# Swapping side chains on a nanobody against a Cerasibacillus DUF1871 protein

The target is a DUF1871 domain-containing protein from Cerasibacillus, or possibly one domain of it.

Target sequence: MINKIATDIVKRHIDRWDPFDLLYLGAPDDEYDTEVEMIVKEFSRIQNENDLAEIIQDTFNKMFGTEQFTNEKCQPIALLIWQDILKAKK

Starting nanobody (VHH): EVQLQESGGGLVQAGGSLRLSCAASGSISSVNLVGWYRQAPGKQREVVAVIRSDGRAYYVDSVKGRFTISRDNAKNTVYLQMNSLKPEDTAVYYCNVFPIRGSGDGEWGKGTLVTVSS

A model of the two together, with the target as the first chain:
């Protein structure tokens, strides 16, 4: 139950973020789903949006073979995701 | 650190063709994404085409069917074949590795100018 809610929230934000314009250019809508799953697997270890930004950074750098993602660049999307996660908890 | 150099631009009549090259100073065989981008005067840089390491390519709608992106990992080079050129294709064209939307101008080369006259 909670993993599905977290997956839906993370997927919605990651797909809208689309950092490489892949979805904008017509890639399938499951393009980032592996990254979403990797992020959600780490949720039990996330206490704040900074932790989430690190996980997003590490996930995308690893999966795309780059070091261009930084905590600073991932902070805005992490904040949006984390705010929705907190709203879903009651 | 991989450095990229664009070439192949020039002046061409509408309906003509050009082939742009993006030569890398290092190996790109492990690079998952390479893209071509363009910036027209007074406009923001926009994505034109992206090619993945497995050869899958994606194009902005305005160039589909006219432009082809390709890569030659043995030569560390990415190409953009531009056919049926239109005046609206006039821009400075850039290539880049793993460009993140909104990442700034510090990681872009000089580009290569394409001018399409009517």
């Amino acid at each position: 139950m909670i993993n599905k809610i977290a997956t839906d929230i993370v997927k919605r934000h990651i797909d809208r973020w689309d950092p490489f314009d892949l979805l904008y250019l017509g890639a399938p809508d499951d393009e980032y789903d592996t990254e979403v799953e990797m992020i959600v697997k780490e949720f039990s270890r996330i206490q704040n949006e900074n932790d989430l930004a690190e996980i997003i950074q590490d996930t995308f750098n690893k999966m795309f073979g780059t070091e261009q993602f930084t905590n600073e660049k991932c902070q805005p999307i992490a904040l949006l995701i984390w705010q929705d996660i907190l709203k879903a908890k009651k | 650190e991989v450095q990229l150099q664009e070439s192949g631009g020039g002046l061409v009549q509408a309906g003509g063709s050009l082939r742009l090259s993006c030569a890398a100073s290092g190996s790109i065989s492990s690079v998952n994404l390479v893209g071509w981008y363009r910036q027209a005067p007074g406009k923001q840089r926009e994505v034109v085409a992206v090619i993945r390491s497995d050869g899958r390519a994606y194009y902005v709608d305005s160039v589909k069917g006219r432009f082809t992106i390709s890569r030659d990992n043995a030569k560390n080079t990415v190409y953009l074949q531009m056919n049926s050129l239109k005046p609206e294709d006039t821009a400075v064209y850039y290539c880049n590795v793993f460009p993140i939307r909104g990442s700034g101008d510090g990681e872009w080369g000089k580009g290569t100018l394409v001018t399409v006259s009517s």

Numbering runs sequentially along each chain and follows no antibody scheme. All structures and binding effects here are inferred by computation, not observed in experiments.

The site spans two stretches of the target. W17 to E31 mixes hydrophobic F20, L22 and L25 with acidic D21 and E31, while K62 to K73 supplies F64, Q68 and F69. The nanobody's CDR2 and framework lie against the first stretch, and CDR1 and CDR3 reach both. Each mutant is built on and compared with the template, the best design so far.

## R52H+P99F

Predicted binding is essentially unchanged by R52H+P99F. In CDR2, histidine replaces the arginine's salt bridge to target E31 with a hydrogen bond. In CDR3, F99 only grazes the target, much as proline does. The starting design remains the template.

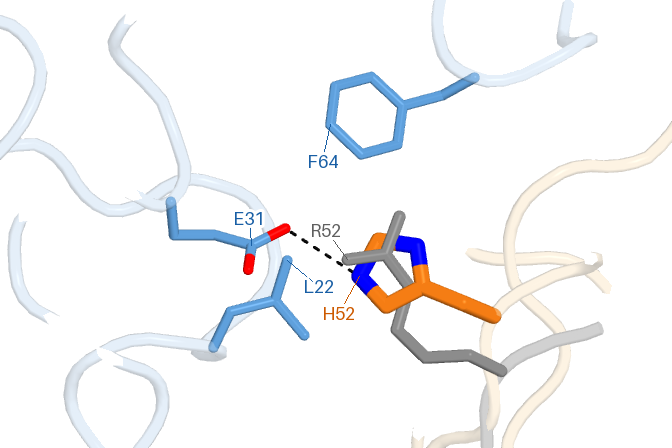
R52H beside target L22, E31 and F64, with the old side chain gray, the new one orange and target residues blue. Here and below, any dashes link polar atoms that lie close in one sampled model; a bond that most other predictions lack is treated as absent in the text.

## L33V+R52N+Y59G+E107Y

The mutant L33V+R52N+Y59G+E107Y is predicted to bind more weakly and is dropped. It shortens CDR1's L33, which rests on target F20, L22 and F64, and removes the arginine paired with target E31. Binder Y59 and E107 have only marginal contacts to lose. The mutant cannot be placed reliably, so lost packing is just one possible cause.

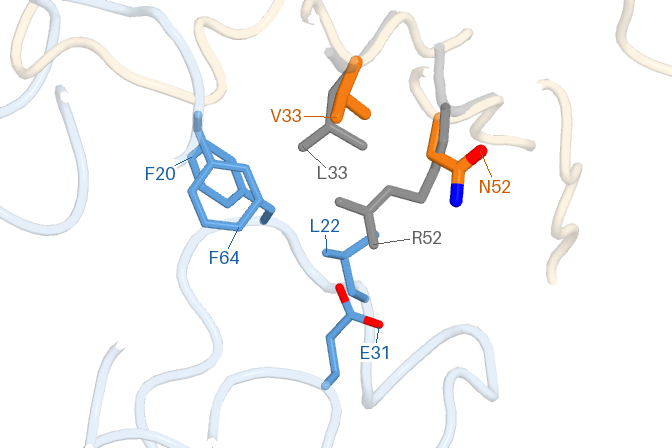
L33V and R52N laid onto the template's pose, near target F20, L22, E31 and F64.

## S29G

S29G is predicted to be tolerated, with no clear gain or loss. Neither serine nor glycine at this CDR1 position keeps a lasting contact with the target. The template stays as it is.

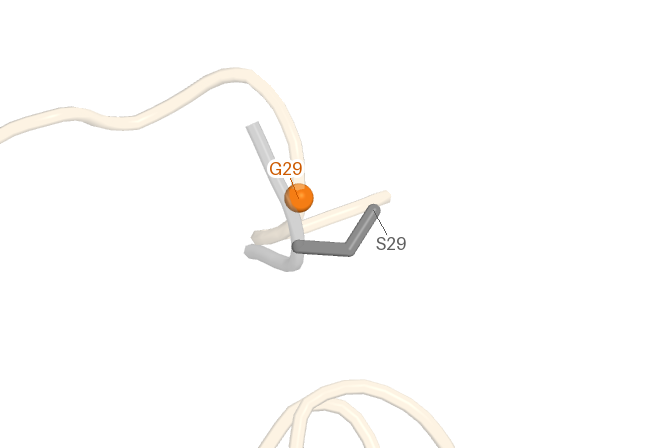
S29G, with no target residue near enough to draw.

## R52F

R52F is expected to enhance affinity. This CDR2 position gives up its salt bridge to target E31 and settles against target L22 and F64. Covering those hydrophobic side chains is plausibly worth more than a charge pair that competes with water. The mutant becomes the template.

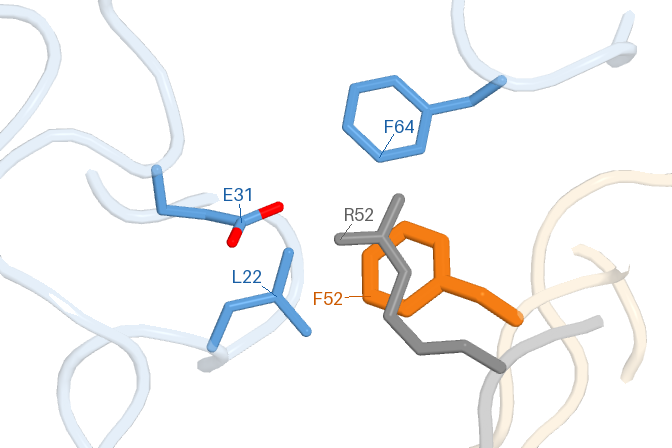
R52F with target L22, E31 and F64.

## Y59G

Y59G is disfavored by the calculation and set aside. The CDR2 tyrosine merely brushes target L25, and the mutant has no dependable pose, so the contacts do not explain the loss.

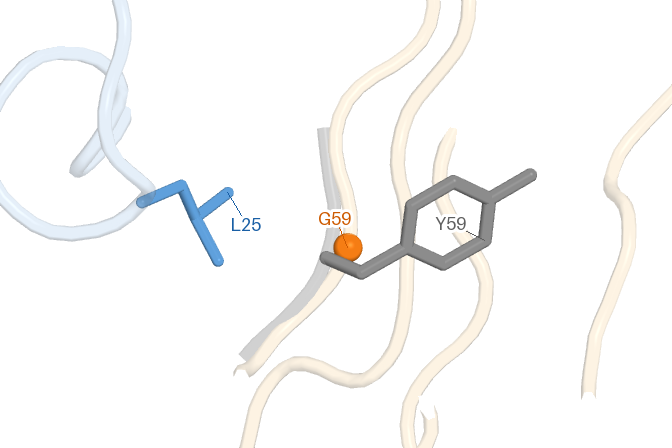
Y59G next to target L25.

## F52H+R101H

With F52H+R101H, predicted binding is reduced. Binder H52 trades the packing against target L22 and F64 for a hydrogen bond to E31. In CDR3, R101 hydrogen-bonds to the backbone of target W17 and D18 and forms a salt bridge with D21. The shorter, mostly neutral histidine loses those links, though it keeps a backbone bond to target P19 and hydrogen-bonds to D21. Either swap could be responsible, and neither is kept.

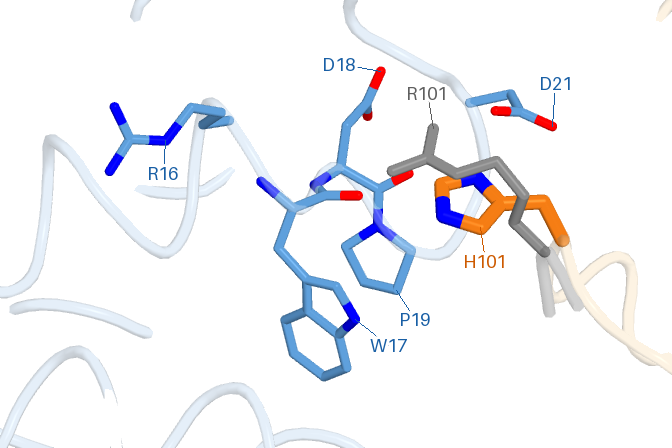
R101H among target R16, W17, D18, P19 and D21.

## N32L+Y59K

N32L+Y59K is predicted to be severely damaging. CDR1's N32 hydrogen-bonds to the backbone of target M63, which a leucine side chain cannot do, and K59 brings a charge near target L25. Without a trustworthy model of this complex, both explanations are tentative. The template stands.

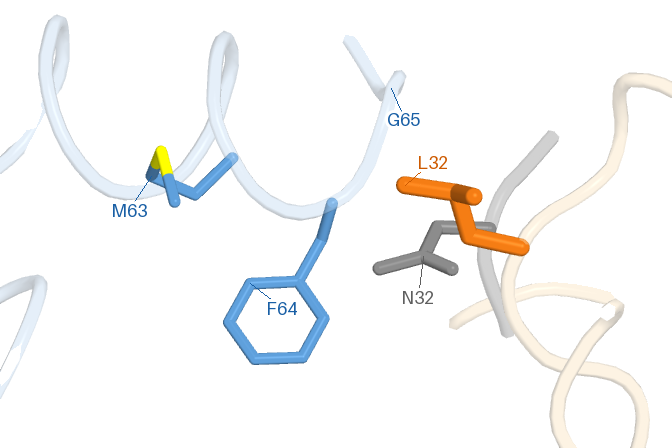
N32L alongside target M63, F64 and G65.

## N32F+F98G+R101F+E107G

The combination N32F+F98G+R101F+E107G is expected to reduce affinity. Binder F32 exchanges hydrogen bonds for packing against target F20, F64 and T66. Binder G98 bonds to target Q68 through its backbone but has no ring to pack, and position 107 has no stable contact either way.

Binder F101 leaves the arginine's polar network for target F69 and K73. The new nonpolar contacts apparently fail to cover the losses, and the mutant is discarded.

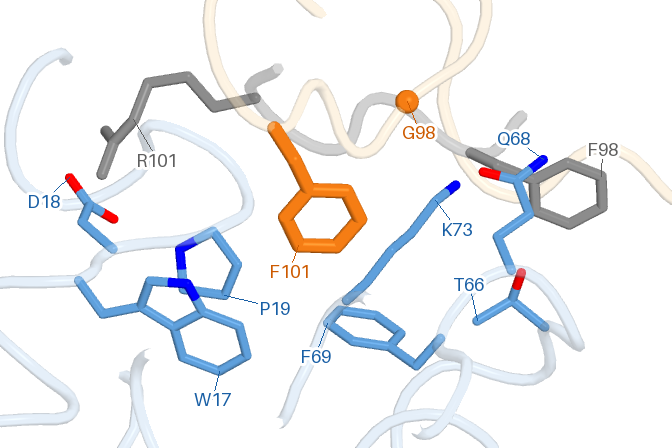
R101F and F98G with target W17, D18, P19, T66, Q68, F69 and K73.

## R56Y+E107Y

Predicted binding is sharply reduced by R56Y+E107Y. In the template, CDR2's R56 forms a salt bridge with target E31, which neutral tyrosine cannot reproduce, while binder E107 has no regular partner. That makes position 56 the likelier cause, although the mutant's placement is too uncertain to check. Neither swap carries forward.

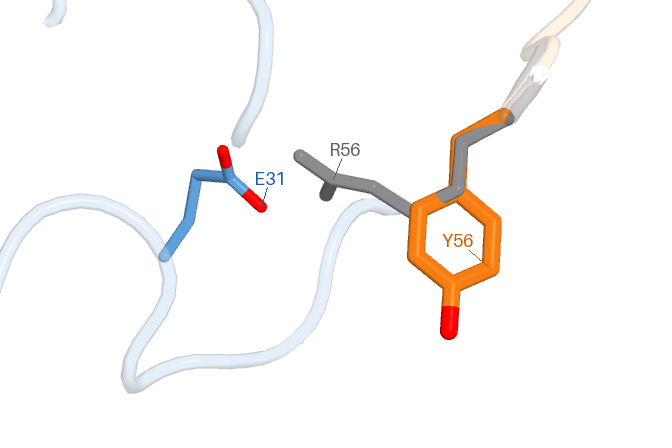
R56Y laid onto the template's pose, near target E31.

## S29G+V31R+Y59G+F98N

S29G+V31R+Y59G+F98N is predicted to bind more tightly. In CDR1, the long R31 lies against target M63 and F64, where valine hardly reaches the surface. In CDR3, N98 keeps contact with target T66 and adds a hydrogen bond to the backbone of F64. Meanwhile, binder N32 loses its bond to target M63 and its packing against F64.

The two glycines change no contacts of their own, so positions 31 and 98 are plausible contributors, though neither is isolated. Y59G, disfavored alone, may be offset or better tolerated in this company. All four swaps enter the template.

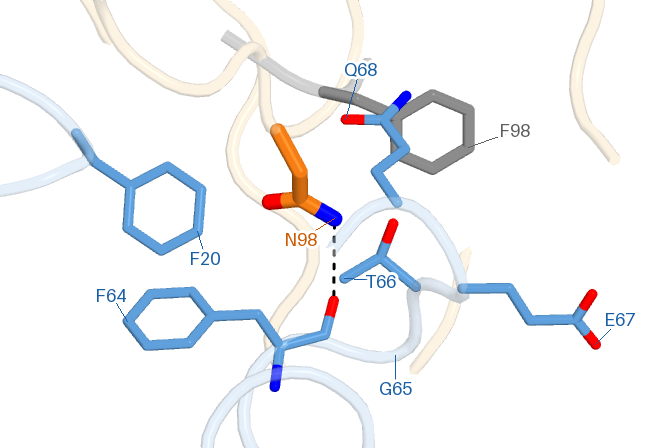
F98N surrounded by target F20, F64, G65, T66, E67 and Q68.

## R31I+N98R+P99Q+R101G

R31I+N98R+P99Q+R101G is strongly disfavored by the calculation. Binder I31 loses hold of target M63 and F64, Q99 stays peripheral, and G101 retains only the backbone bond to target P19. Binder R98 takes over the salt bridge to target D21 but drops the bond to F64. Supplying that charge from another position seems insufficient here, and the template is retained.

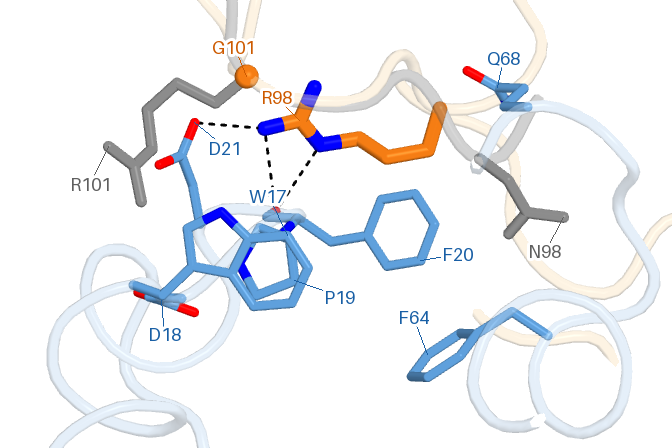
N98R and R101G with target W17 through D21, F64 and Q68.

## G59Y+N98P+P99D+R101L

The swaps G59Y+N98P+P99D+R101L are predicted to be damaging and are not kept. Binder P98 meets target F20 but cannot donate a hydrogen bond to the backbone of F64. Binder L101 leans on target W17 and P19, giving up the arginine's side-chain hydrogen bonds and salt bridge. The binder's restored Y59 and new D99 make only glancing contact, so the lost polar links are a reasonable suspect.

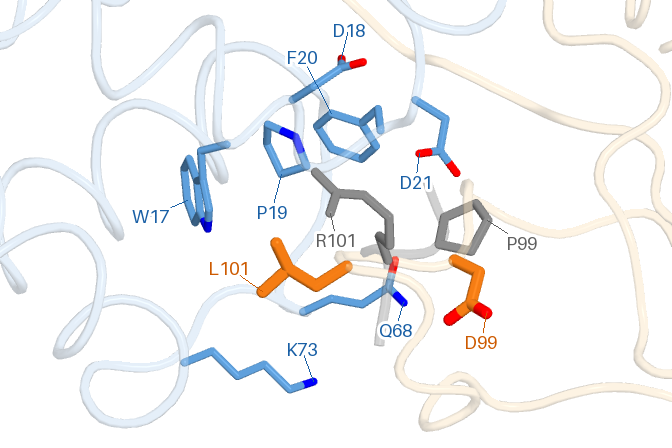
R101L and P99D with target W17 through D21, Q68 and K73.

## L33R+R56V+Y58V+P99F

L33R+R56V+Y58V+P99F is expected to reduce affinity greatly. The modelled nanobody adopts a different pose, with R33 leaving target F20 and L22 to pair with target E31 and E35. Binder V56 loses its salt bridge, V58 cannot cover target L25 through P28 as tyrosine does, and F99 finds no lasting partner. With so much disturbed, no one swap takes the blame. The template is unchanged.

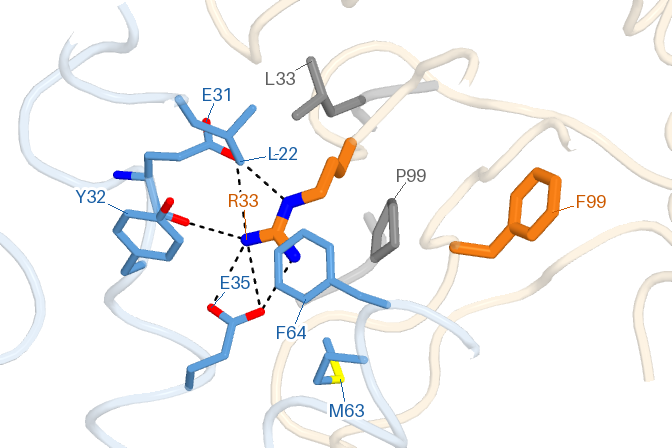
L33R and P99F with the old binder laid onto the new pose, near target L22, E31, Y32, E35, M63 and F64.

## L33F+S53N

L33F+S53N is predicted to be highly advantageous. CDR1's F33 touches target F20 and L22 just as leucine does, perhaps filling the space better with its larger ring. CDR2's position 53 has no persistent contact before or after, but an indirect contribution cannot be excluded.

Elsewhere, binder R31 gains a hydrogen bond to the backbone of target K62. Binder I100 meets target F20 and takes over from binder V97 in bonding to target Q68. Binder F52 and N98 lose their packing against target F64 and T66, respectively. Both swaps join the template.

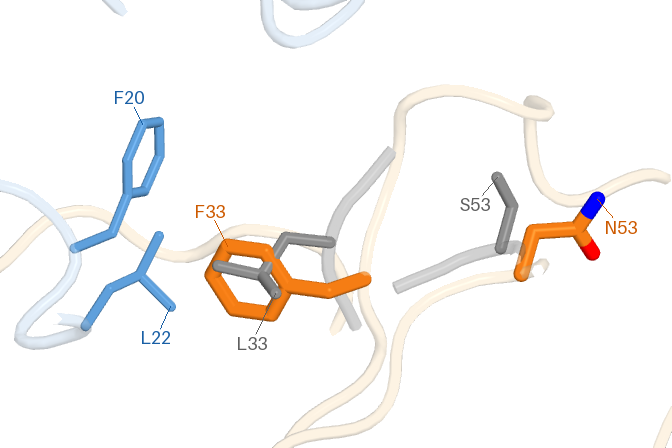
L33F and S53N with target F20 and L22.

## F33E

F33E is predicted to bind far more weakly and is rejected. No reliable pose emerges, but the swap removes the ring from target F20 and L22. A carboxylate buried there would probably shed water without finding a polar partner.

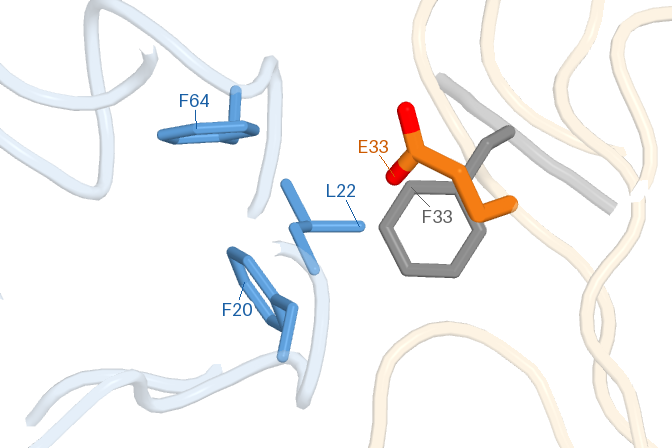
F33E near target F20, L22 and F64.

## V50L+G59R+N98G+R101W

For V50L+G59R+N98G+R101W, predicted binding is greatly reduced. The pose changes, taking binder L50 and R59 away from target L25 and toward the region around L79. Binder G98 loses the bonds to target F64 and Q68, and W101 abandons the arginine's network to rest on target Y24. Losing these CDR3 anchors may allow the shift. None of the swaps is kept.

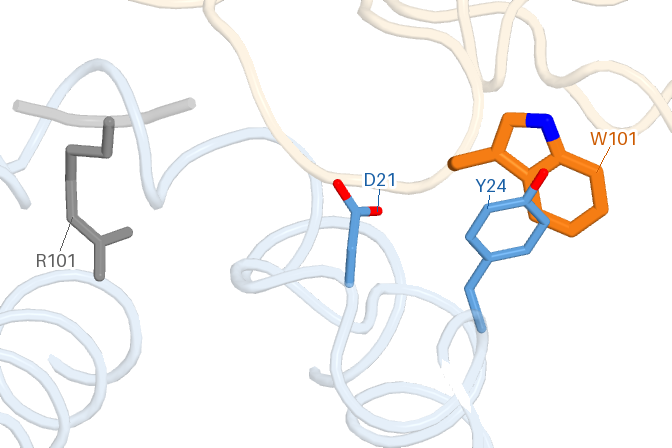
R101W with the old binder laid onto the new pose, near target D21 and Y24.

## The resulting design

The best design overall carries S29G+V31R+L33F+R52F+S53N+Y59G+F98N. It is predicted to bind far more tightly than the start, with moderate confidence in the modelled interface.

Final sequence: EVQLQESGGGLVQAGGSLRLSCAASGSIGSRNFVGWYRQAPGKQREVVAVIFNDGRAYGVDSVKGRFTISRDNAKNTVYLQMNSLKPEDTAVYYCNVNPIRGSGDGEWGKGTLVTVSS

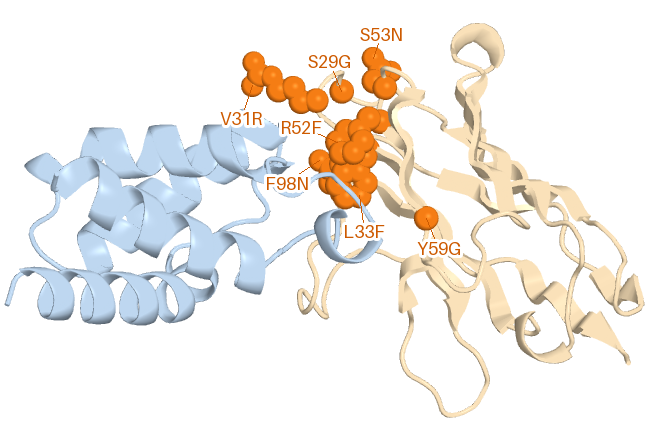
The whole final complex, with the target pale blue, the binder pale orange and side chains that differ from the start as orange spheres.

## What this target wants from a binder

The predictions favor hydrophobic cover over target F20 and L22, supplied by phenylalanines at binder positions 33 and 52. The gain from F52 is isolated by a single swap, whereas F33 arrives together with N53. Nearby, binder V47, V50 and Y58 cover the surface around target L25.

Around this core, the favored designs use polar side chains. Binder R101 engages the backbone of target W17 to P19 and the charge of D21, while binder R56 pairs with target E31. Binder R31, N32 and N98 hydrogen-bond to the target backbone between K62 and G65. The evidence for these positions comes from combined swaps, so their individual worth is less certain.

The predictions argue against a charge at binder position 33, and every mutant that replaces R56 or R101 is disfavored. They favor rings where the target is hydrophobic, with arginines and hydrogen-bond donors kept where it offers acids or exposed backbone.